Side-chain swaps in a nanobody designed against a Dendrobium Pol polyprotein

The starting design is a 116-residue nanobody that sits against a helical surface and an adjoining loop of its target, a sequence from the Dendrobium retrovirus-related Pol polyprotein of transposon TNT 1-94. All structures and outcomes described here are computed predictions, and none has been measured.

Target sequence: MANVKTMVTIQLTPDNHLIWKSQLLKLFTANNFDGYLMGVVLKPQKHMLSANSSVVMNPLYTSWLLVDQHLASALYSTISPSLLPYVLNLETTHDIWLAIERRLQSTNRSRLLQLKNELHQLQLGDQTMF

Starting nanobody: QVQLVESGGGLVRTGGSLRLSCAASGSTSGIAFFKWYRQAPGLQREWIATIYSSGFAIYASSVEGRFTGSRENEETVYLYLNNLEPEDTAVYYCEVLIRGRGQSYWGQGTQVTVSS

This is the structural model for those sequences.
């Protein structure tokens, strides 16, 4: 049941999302954990029926939870403190991943639109000096 | 019940290019990603690329910059092999991973042979 702690060489910021994403995905793929990250390996039911119809703890659930908790901890360790508040309190590694993707795609697009608007305002300013 | 078919392999000269395809059929709802592997004679199977449902792709260092993965649709992906070298000679396999299945699905492979 040992889980190897993983290290990514960079922390996630809004400016390095693609590089961080590539490193993270390669690391998870090399260790066969990308299925947890991408929601392929789903959390099993917590309880199951035994042969005599008793309700018992599902050992697959316990194993899954241990792995996913370690992966979530590793994923959080790669996120800069400025971004952590937007992804805290999520249950699974997959949920954390989805939140990062939705947050940073939206933020990067908003920054690009803001820069384009600032450039247009500078061009209009030059015109009005005449 | 998921079937995968790889195609597009063949014989090319060094420096040549090929396009491989992988088509999934059957109960394919919920595909999360496709993976490409290759196996040269006498060697272990090597992961070379993953193509996600978003179209984002990652590559092994051995092929990065030469191979490009793309998504045709929800059930079909391509792998463009450029600047092929004799060391790229292998059977190329596709694997599909589907949310909640607990197992993956594989094709039979397609042969790529790169001559000097």
């Amino acid at each position: 049941m040992a889980n190897v702690k993983t290290m990514v060489t960079i922390q996630l910021t809004p400016d390095n999302h693609l590089i961080w994403k590539s490193q993270l995905l390669k690391l998870f793929t090399a260790n066969n954990f990308d299925g947890y990250l991408m929601g392929v390996v789903l959390k099993p039911q917590k309880h199951m029926l035994s042969a005599n119809s008793s309700v018992v703890m599902n050992p697959l659930y316990t194993s899954w939870l241990l792995v996913d908790q370690h992966l979530a901890s590793a994923l959080y360790s790669t996120i800069s403190p400025s971004l952590l508040p937007y992804v805290l309190n999520l249950e699974t590694t997959h949920d954390i991943w989805l939140a990062i993707e939705r947050r940073l795609q939206s933020t990067n697009r908003s920054r690009l639109l803001q820069l384009k608007n600032e450039l247009h305002q500078l061009q209009l300013g030059d015109q009005t000096m005449f | 019940q998921v079937q995968l078919v790889e195609s597009g392999g063949g014989l090319v000269r060094t420096g040549g290019s090929l396009r491989l395809s992988c088509a999934a059929s059957g109960s394919t709802s919920g595909i999360a990603f496709f993976k490409w592997y290759r196996q040269a004679p006498g060697l272990q199977r090597e992961w070379i690329a993953t193509i996600y449902s978003s179209g984002f792709a990652i590559y092994a260092s051995s092929v990065e910059g030469r191979f490009t993965g793309s998504r045709e649709n929800e059930e079909t992906v391509y792998l463009y092999l450029n600047n092929l070298e004799p060391e790229d000679t292998a059977v190329y396999y596709c694997e599909v991973l589907i949310r909640g299945r607990g197992q993956s699905y594989w094709g039979q492979g397609t042969q790529v042979t790169v001559s000097s």

Numbering is sequential along each chain and follows no antibody scheme. In the binder's CDR2, Tyr52, Phe56 and Ile58 surround target Leu25 and also reach Met38, Lys21 and Lys26, respectively. Phe33 in CDR1 lies against target Asp34, Met38 and Val40, while Leu97 and Arg99 in CDR3 meet the target loop at Val40 and Gly39. Framework Trp47 rests on target Thr29, and binder Lys35 and Glu64 form salt bridges with target Asp34 and Lys26. Each variant is made from, and compared with, the best design so far, called the working design.

Arg99His/Gly102Leu, in CDR3, ranks far worse than the starting design. Arg99 lay against target Gly39, and Gly102 only grazed Val40. The variant cannot be placed reliably on the target, so its contacts are unknown. Shortening one side chain or replacing a flexible glycine may unsettle CDR3.

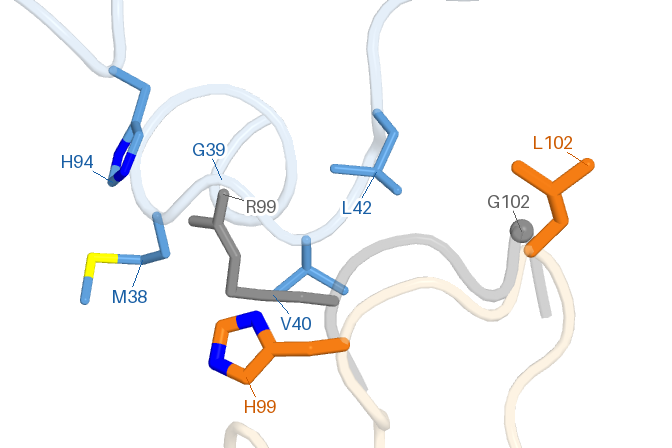
Arg99His/Gly102Leu near target Met38, Gly39 and Val40, with old side chains in gray, new ones in orange and target residues in blue. In every panel, a dashed line is a polar contact in that particular model; a bond that most other predictions lack is treated as absent in the text.

Phe56Leu/Gly100Thr comes out far behind in the prediction. The Phe56 ring in CDR2 covered target Lys21 and Leu25, while Gly100 in CDR3 brushed the target loop. No dependable pose emerges. Leucine offers less surface and threonine restricts the backbone, so either could be responsible.

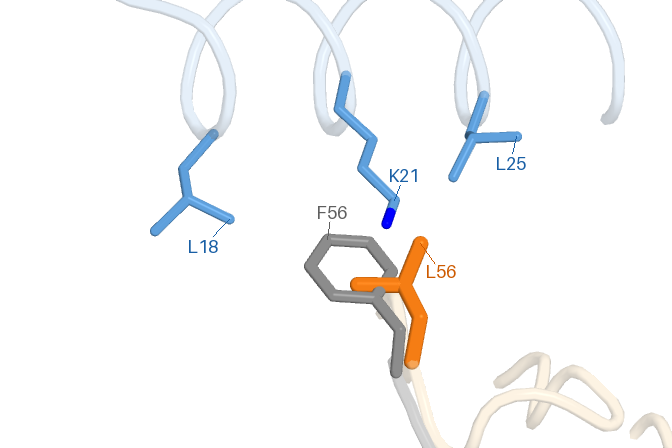
Phe56Leu laid onto the earlier design's pose, beside target Leu18, Lys21 and Leu25.

With Ile58Gln/Arg99Thr, the design ranks far worse. Ile58 supplied a branched hydrocarbon surface against target Leu25 and Lys26, and Arg99 reached Gly39. The new placement is uncertain, but a polar amide plausibly suits Leu25 poorly, and threonine may be too short to replace arginine.

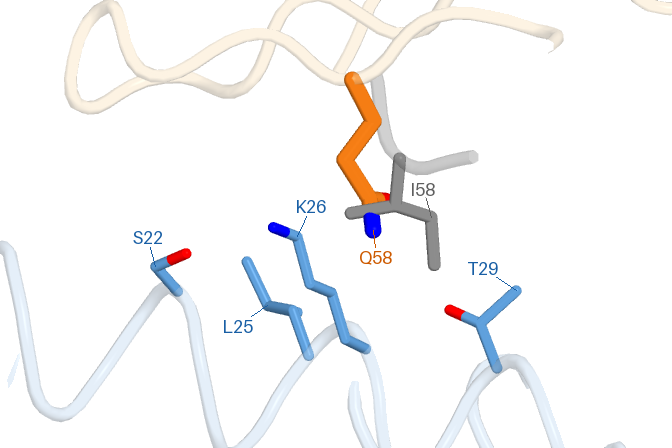
Ile58Gln with target Ser22, Leu25, Lys26 and Thr29.

Ile58Lys/Ile98Met also ranks far worse, and yields no trustworthy complex. Ile98 in CDR3 had only marginal contact with target Val40. Lysine at binder position 58 would bring a positive charge beside target Leu25 and Lys26, a likely mismatch, although the swaps are not tested separately.

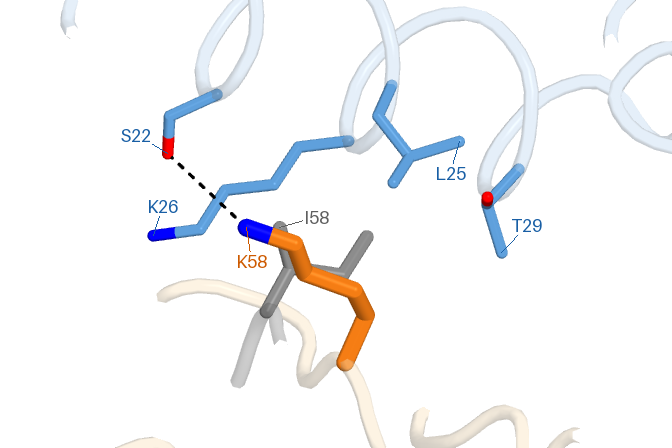
Ile58Lys with target Ser22, Leu25, Lys26 and Thr29.

Ser54Asp/Gln103Arg comes out ahead in the prediction. Ser54 in CDR2 had no consistent partner, whereas Asp54 forms a salt bridge with target Lys21, despite lying near the like-charged target Glu101. Position 103 in CDR3 makes no stable contact before or after. The new charge pair is a plausible explanation, though it is not isolated. Both swaps enter the working design.

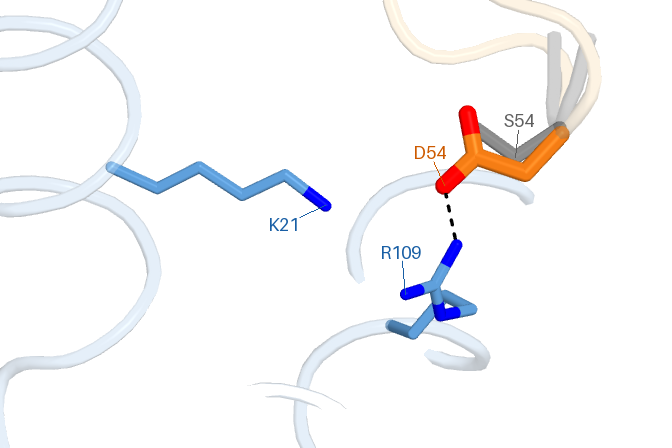
Ser54Asp near target Lys21 and Arg109, with the old binder laid onto the new pose.

Phe33Tyr/Leu97Gly ranks better than that design. Tyr33 keeps the ring's contacts with target Met38 and Val40 but loses the one with Asp34, and Gly97 scarcely reaches Val40, where leucine had rested. These reduced contacts do not explain the gain. Both swaps are carried forward.

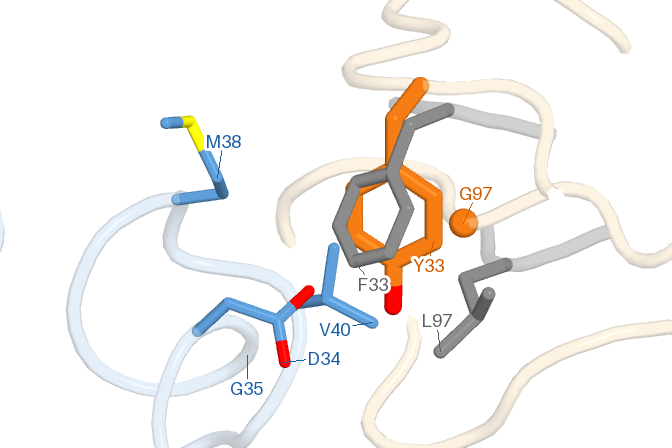
Phe33Tyr/Leu97Gly with target Asp34, Gly35, Met38 and Val40.

The CDR2 pair Tyr52Ala/Ile58Ser falls far behind in the prediction. Both original side chains lay on target Leu25, with Tyr52 also covering Met38 and Ile58 meeting Lys26. The variant has no reliable pose, probably because such small replacements leave much of this nonpolar patch uncovered.

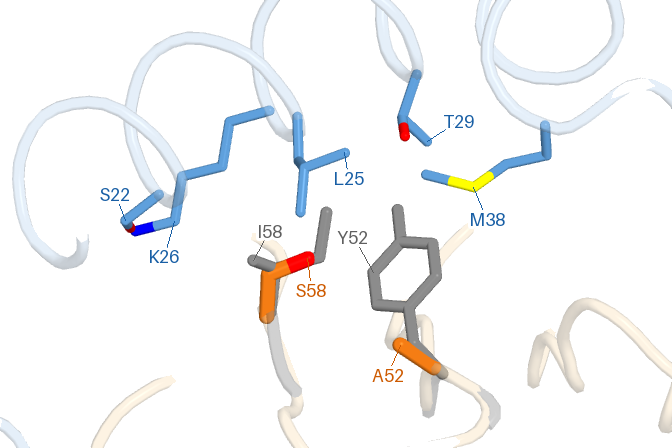
Tyr52Ala/Ile58Ser laid onto the earlier design's pose, beside target Leu25, Lys26 and Met38.

Gly102Arg/Arg103Phe ranks about level with the working design. Arg102 retains glycine's backbone hydrogen bond with target Val40 and adds a bond to the backbone of Leu42, while Phe103 gives up a faint contact with Val40. Elsewhere, binder Asp54 gains a hydrogen bond to target Gln105, and binder Arg99 settles against Gly39. The extra contacts bring no clear advantage, and the swaps are not kept.

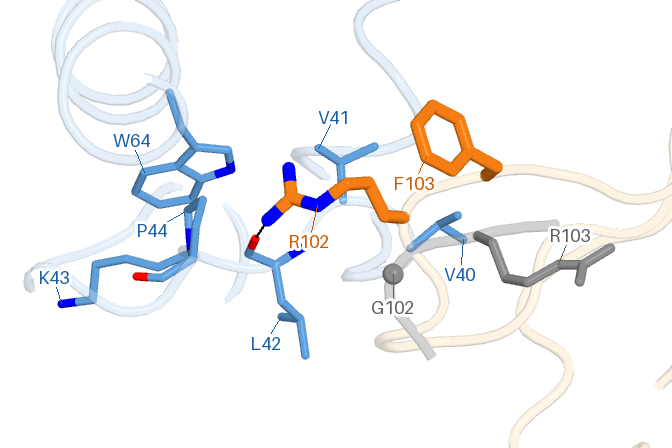
Gly102Arg/Arg103Phe with target Val40, Val41, Leu42 and neighboring residues.

Tyr33Val/Arg99Gly ranks far worse. Tyr33 covered target Met38 and Val40, while Arg99 lightly touched that stretch and His94. No convincing placement is found for the variant. Losing the aromatic ring, loosening CDR3 with glycine, or both could account for this.

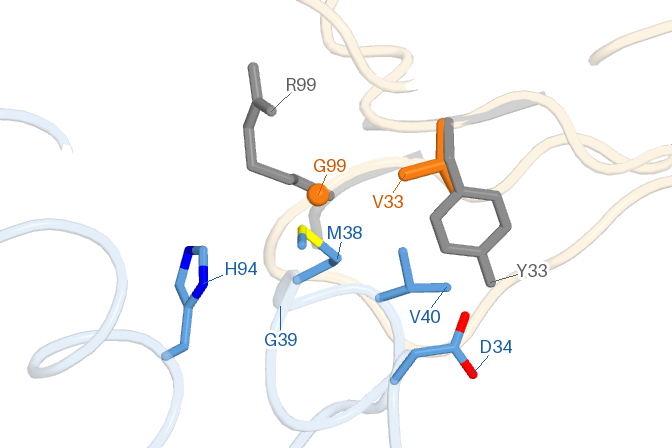
Tyr33Val/Arg99Gly laid onto the earlier design's pose, beside target Met38, Gly39, Val40 and His94.

The prediction puts Tyr52Arg/Arg101Asn far behind. Tyr52 spanned target Leu25 and Met38, whereas Arg101 in CDR3 only skimmed Val40 and Leu42. The new contacts cannot be modelled with confidence, but a flexible, charged side chain seems a poor substitute for a ring between two hydrophobic residues.

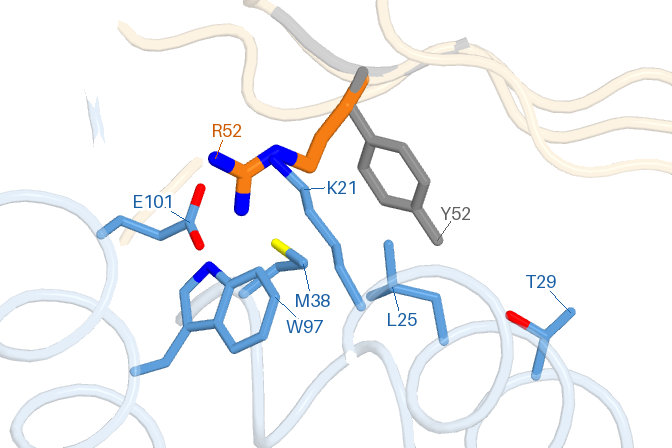
Tyr52Arg laid onto the earlier design's pose, beside target Lys21, Leu25, Thr29 and Met38.

Tyr52Trp/Ile98Val ranks far worse as well. Trp52 still meets target Leu25 and Met38 and now reaches Asp34, and Val98 grazes Val40 as isoleucine did. However, binder Tyr33 loses its contact with Met38. The larger ring may crowd its neighbor, suggesting that aromatic character alone is not enough at position 52.

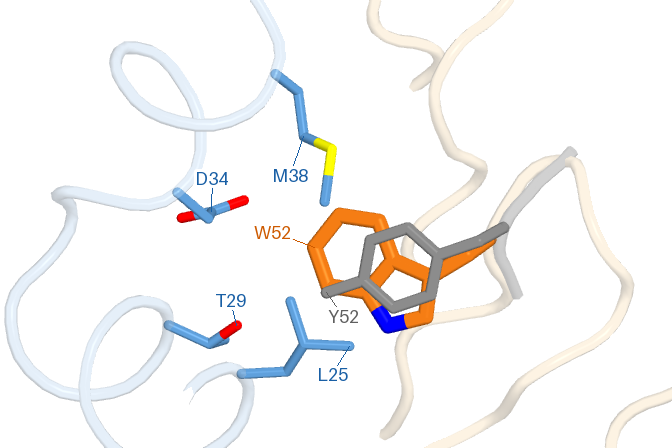
Tyr52Trp with target Leu25, Thr29, Asp34 and Met38.

Tyr52Asn/Arg103Tyr comes out behind. Asn52 retains contact with target Met38 but no longer reaches Leu25, and position 103 stays at the fringe of Val40. Binder Arg99 gains packing against target Gly39, which apparently does not make up for the lost hydrophobic coverage.

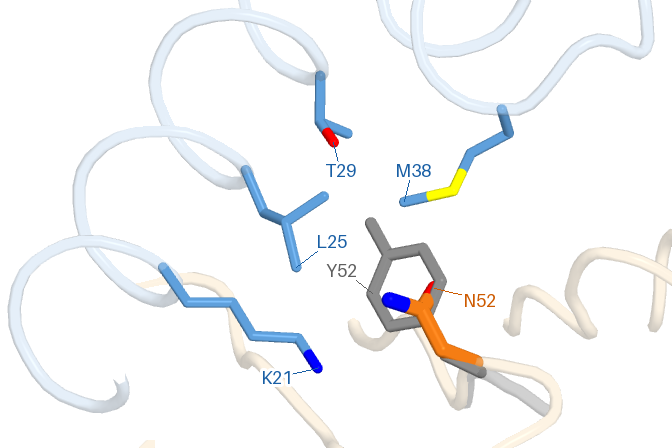
Tyr52Asn with target Lys21, Leu25, Thr29 and Met38.

Tyr33Phe/Ile98Phe leaves the ranking essentially unchanged. Phe33 covers target Met38 and Val40 just as tyrosine did, and Phe98 only brushes Gly39 and Val40. This suggests that the hydroxyl at position 33 matters little, and that Leu97Gly may have contributed to the earlier gain. The working design keeps Tyr33 and Ile98.

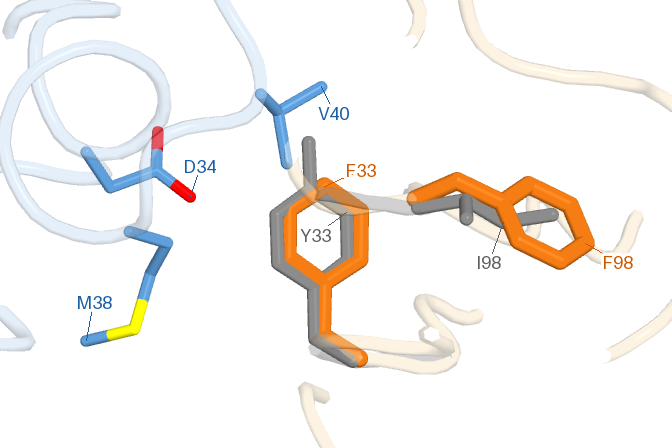
Tyr33Phe/Ile98Phe with target Asp34, Met38 and Val40.

Ser29Phe/Tyr33Trp, in CDR1, ranks better. Trp33 holds on to target Met38 and Val40 and extends over Asp34 and Gly35, while binder position 29 has no lasting contact with either side chain. Binder Asp54 now lies against target Gln105 and hydrogen-bonds to it, and binder Arg99 closes onto Gly39. The broader indole ring probably fits this surface more fully, although a contribution from Phe29 cannot be excluded. Both swaps join the working design.

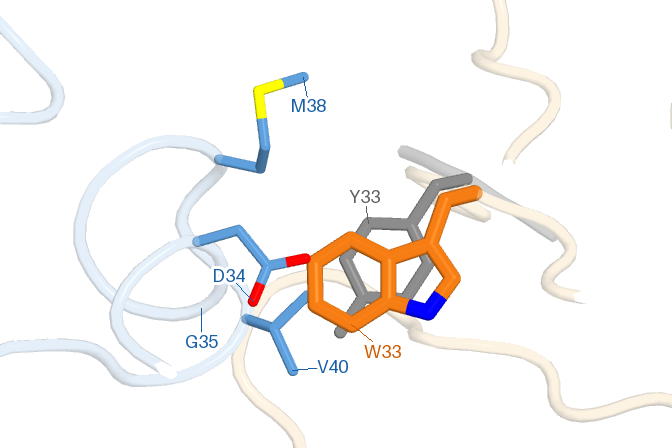
Tyr33Trp with target Asp34, Gly35, Met38 and Val40.

Tyr52His/Tyr59Glu, in CDR2, comes out far behind. His52 keeps target Leu25 but loses Met38, and Glu59 lacks tyrosine's light touch on Lys26. Binder Asp54 also loses its contacts with target Gln105, and binder Arg101 its backbone hydrogen bond with Val40. The smaller ring may fail to bridge the patch and let the interface shift, though the new charge could also contribute.

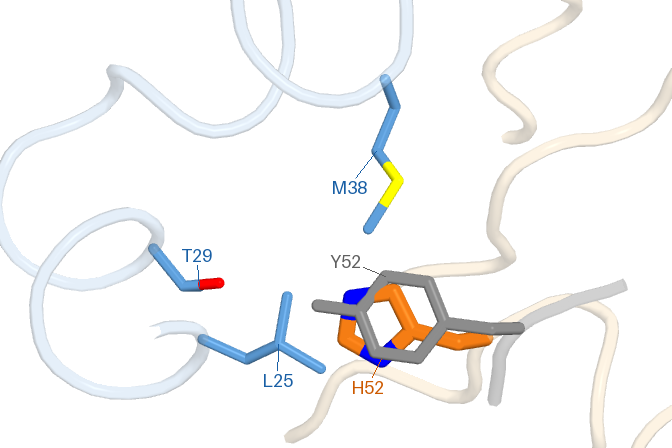
Tyr52His with target Leu25, Thr29 and Met38.

The best design overall carries Ser29Phe/Phe33Trp/Ser54Asp/Leu97Gly/Gln103Arg. It ranks far better than the starting design, and its interface is predicted with confidence.

Final nanobody: QVQLVESGGGLVRTGGSLRLSCAASGSTFGIAWFKWYRQAPGLQREWIATIYSDGFAIYASSVEGRFTGSRENEETVYLYLNNLEPEDTAVYYCEVGIRGRGRSYWGQGTQVTVSS

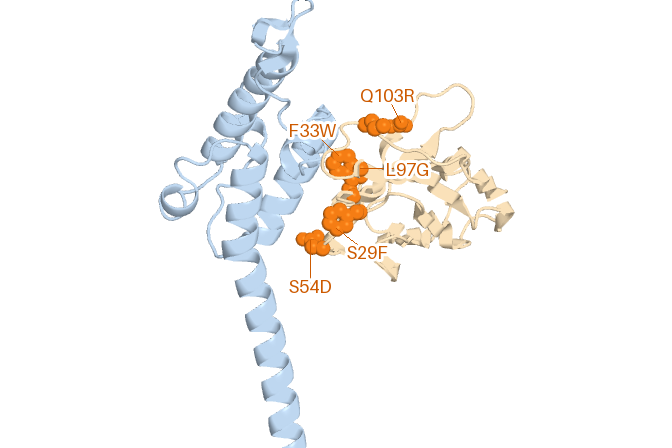
The final complex, with the target in pale blue, the binder in pale orange and side chains that differ from the start as orange spheres.

Against this target, the predictions favor a hydrophobic and aromatic surface covering Leu25, Met38 and Val40. Binder position 33 suits an aromatic ring, with tryptophan in the best design. Tyrosine at 52 spans target Leu25 and Met38, and every variant replacing it ranks worse, though each carries a second swap. Binder Phe56 and Ile58 complete the cover of Leu25, with Trp47 alongside on target Thr29.

Around this core, the favored design pairs binder Lys35 with target Asp34, Glu64 with Lys26, and Asp54 with Lys21. Asp54 also hydrogen-bonds to target Gln105 and, through its backbone, to Arg109. In CDR3, Arg99 rests on target Gly39, and residues 100 to 102 make backbone hydrogen bonds with Gly39 and Val40, so loop shape probably matters there. The predictions argue against losing the ring at 33 or 56, resizing or charging 52, placing polar or charged residues at 58, and shortening Arg99. Added contacts alone are no assurance of better predicted binding.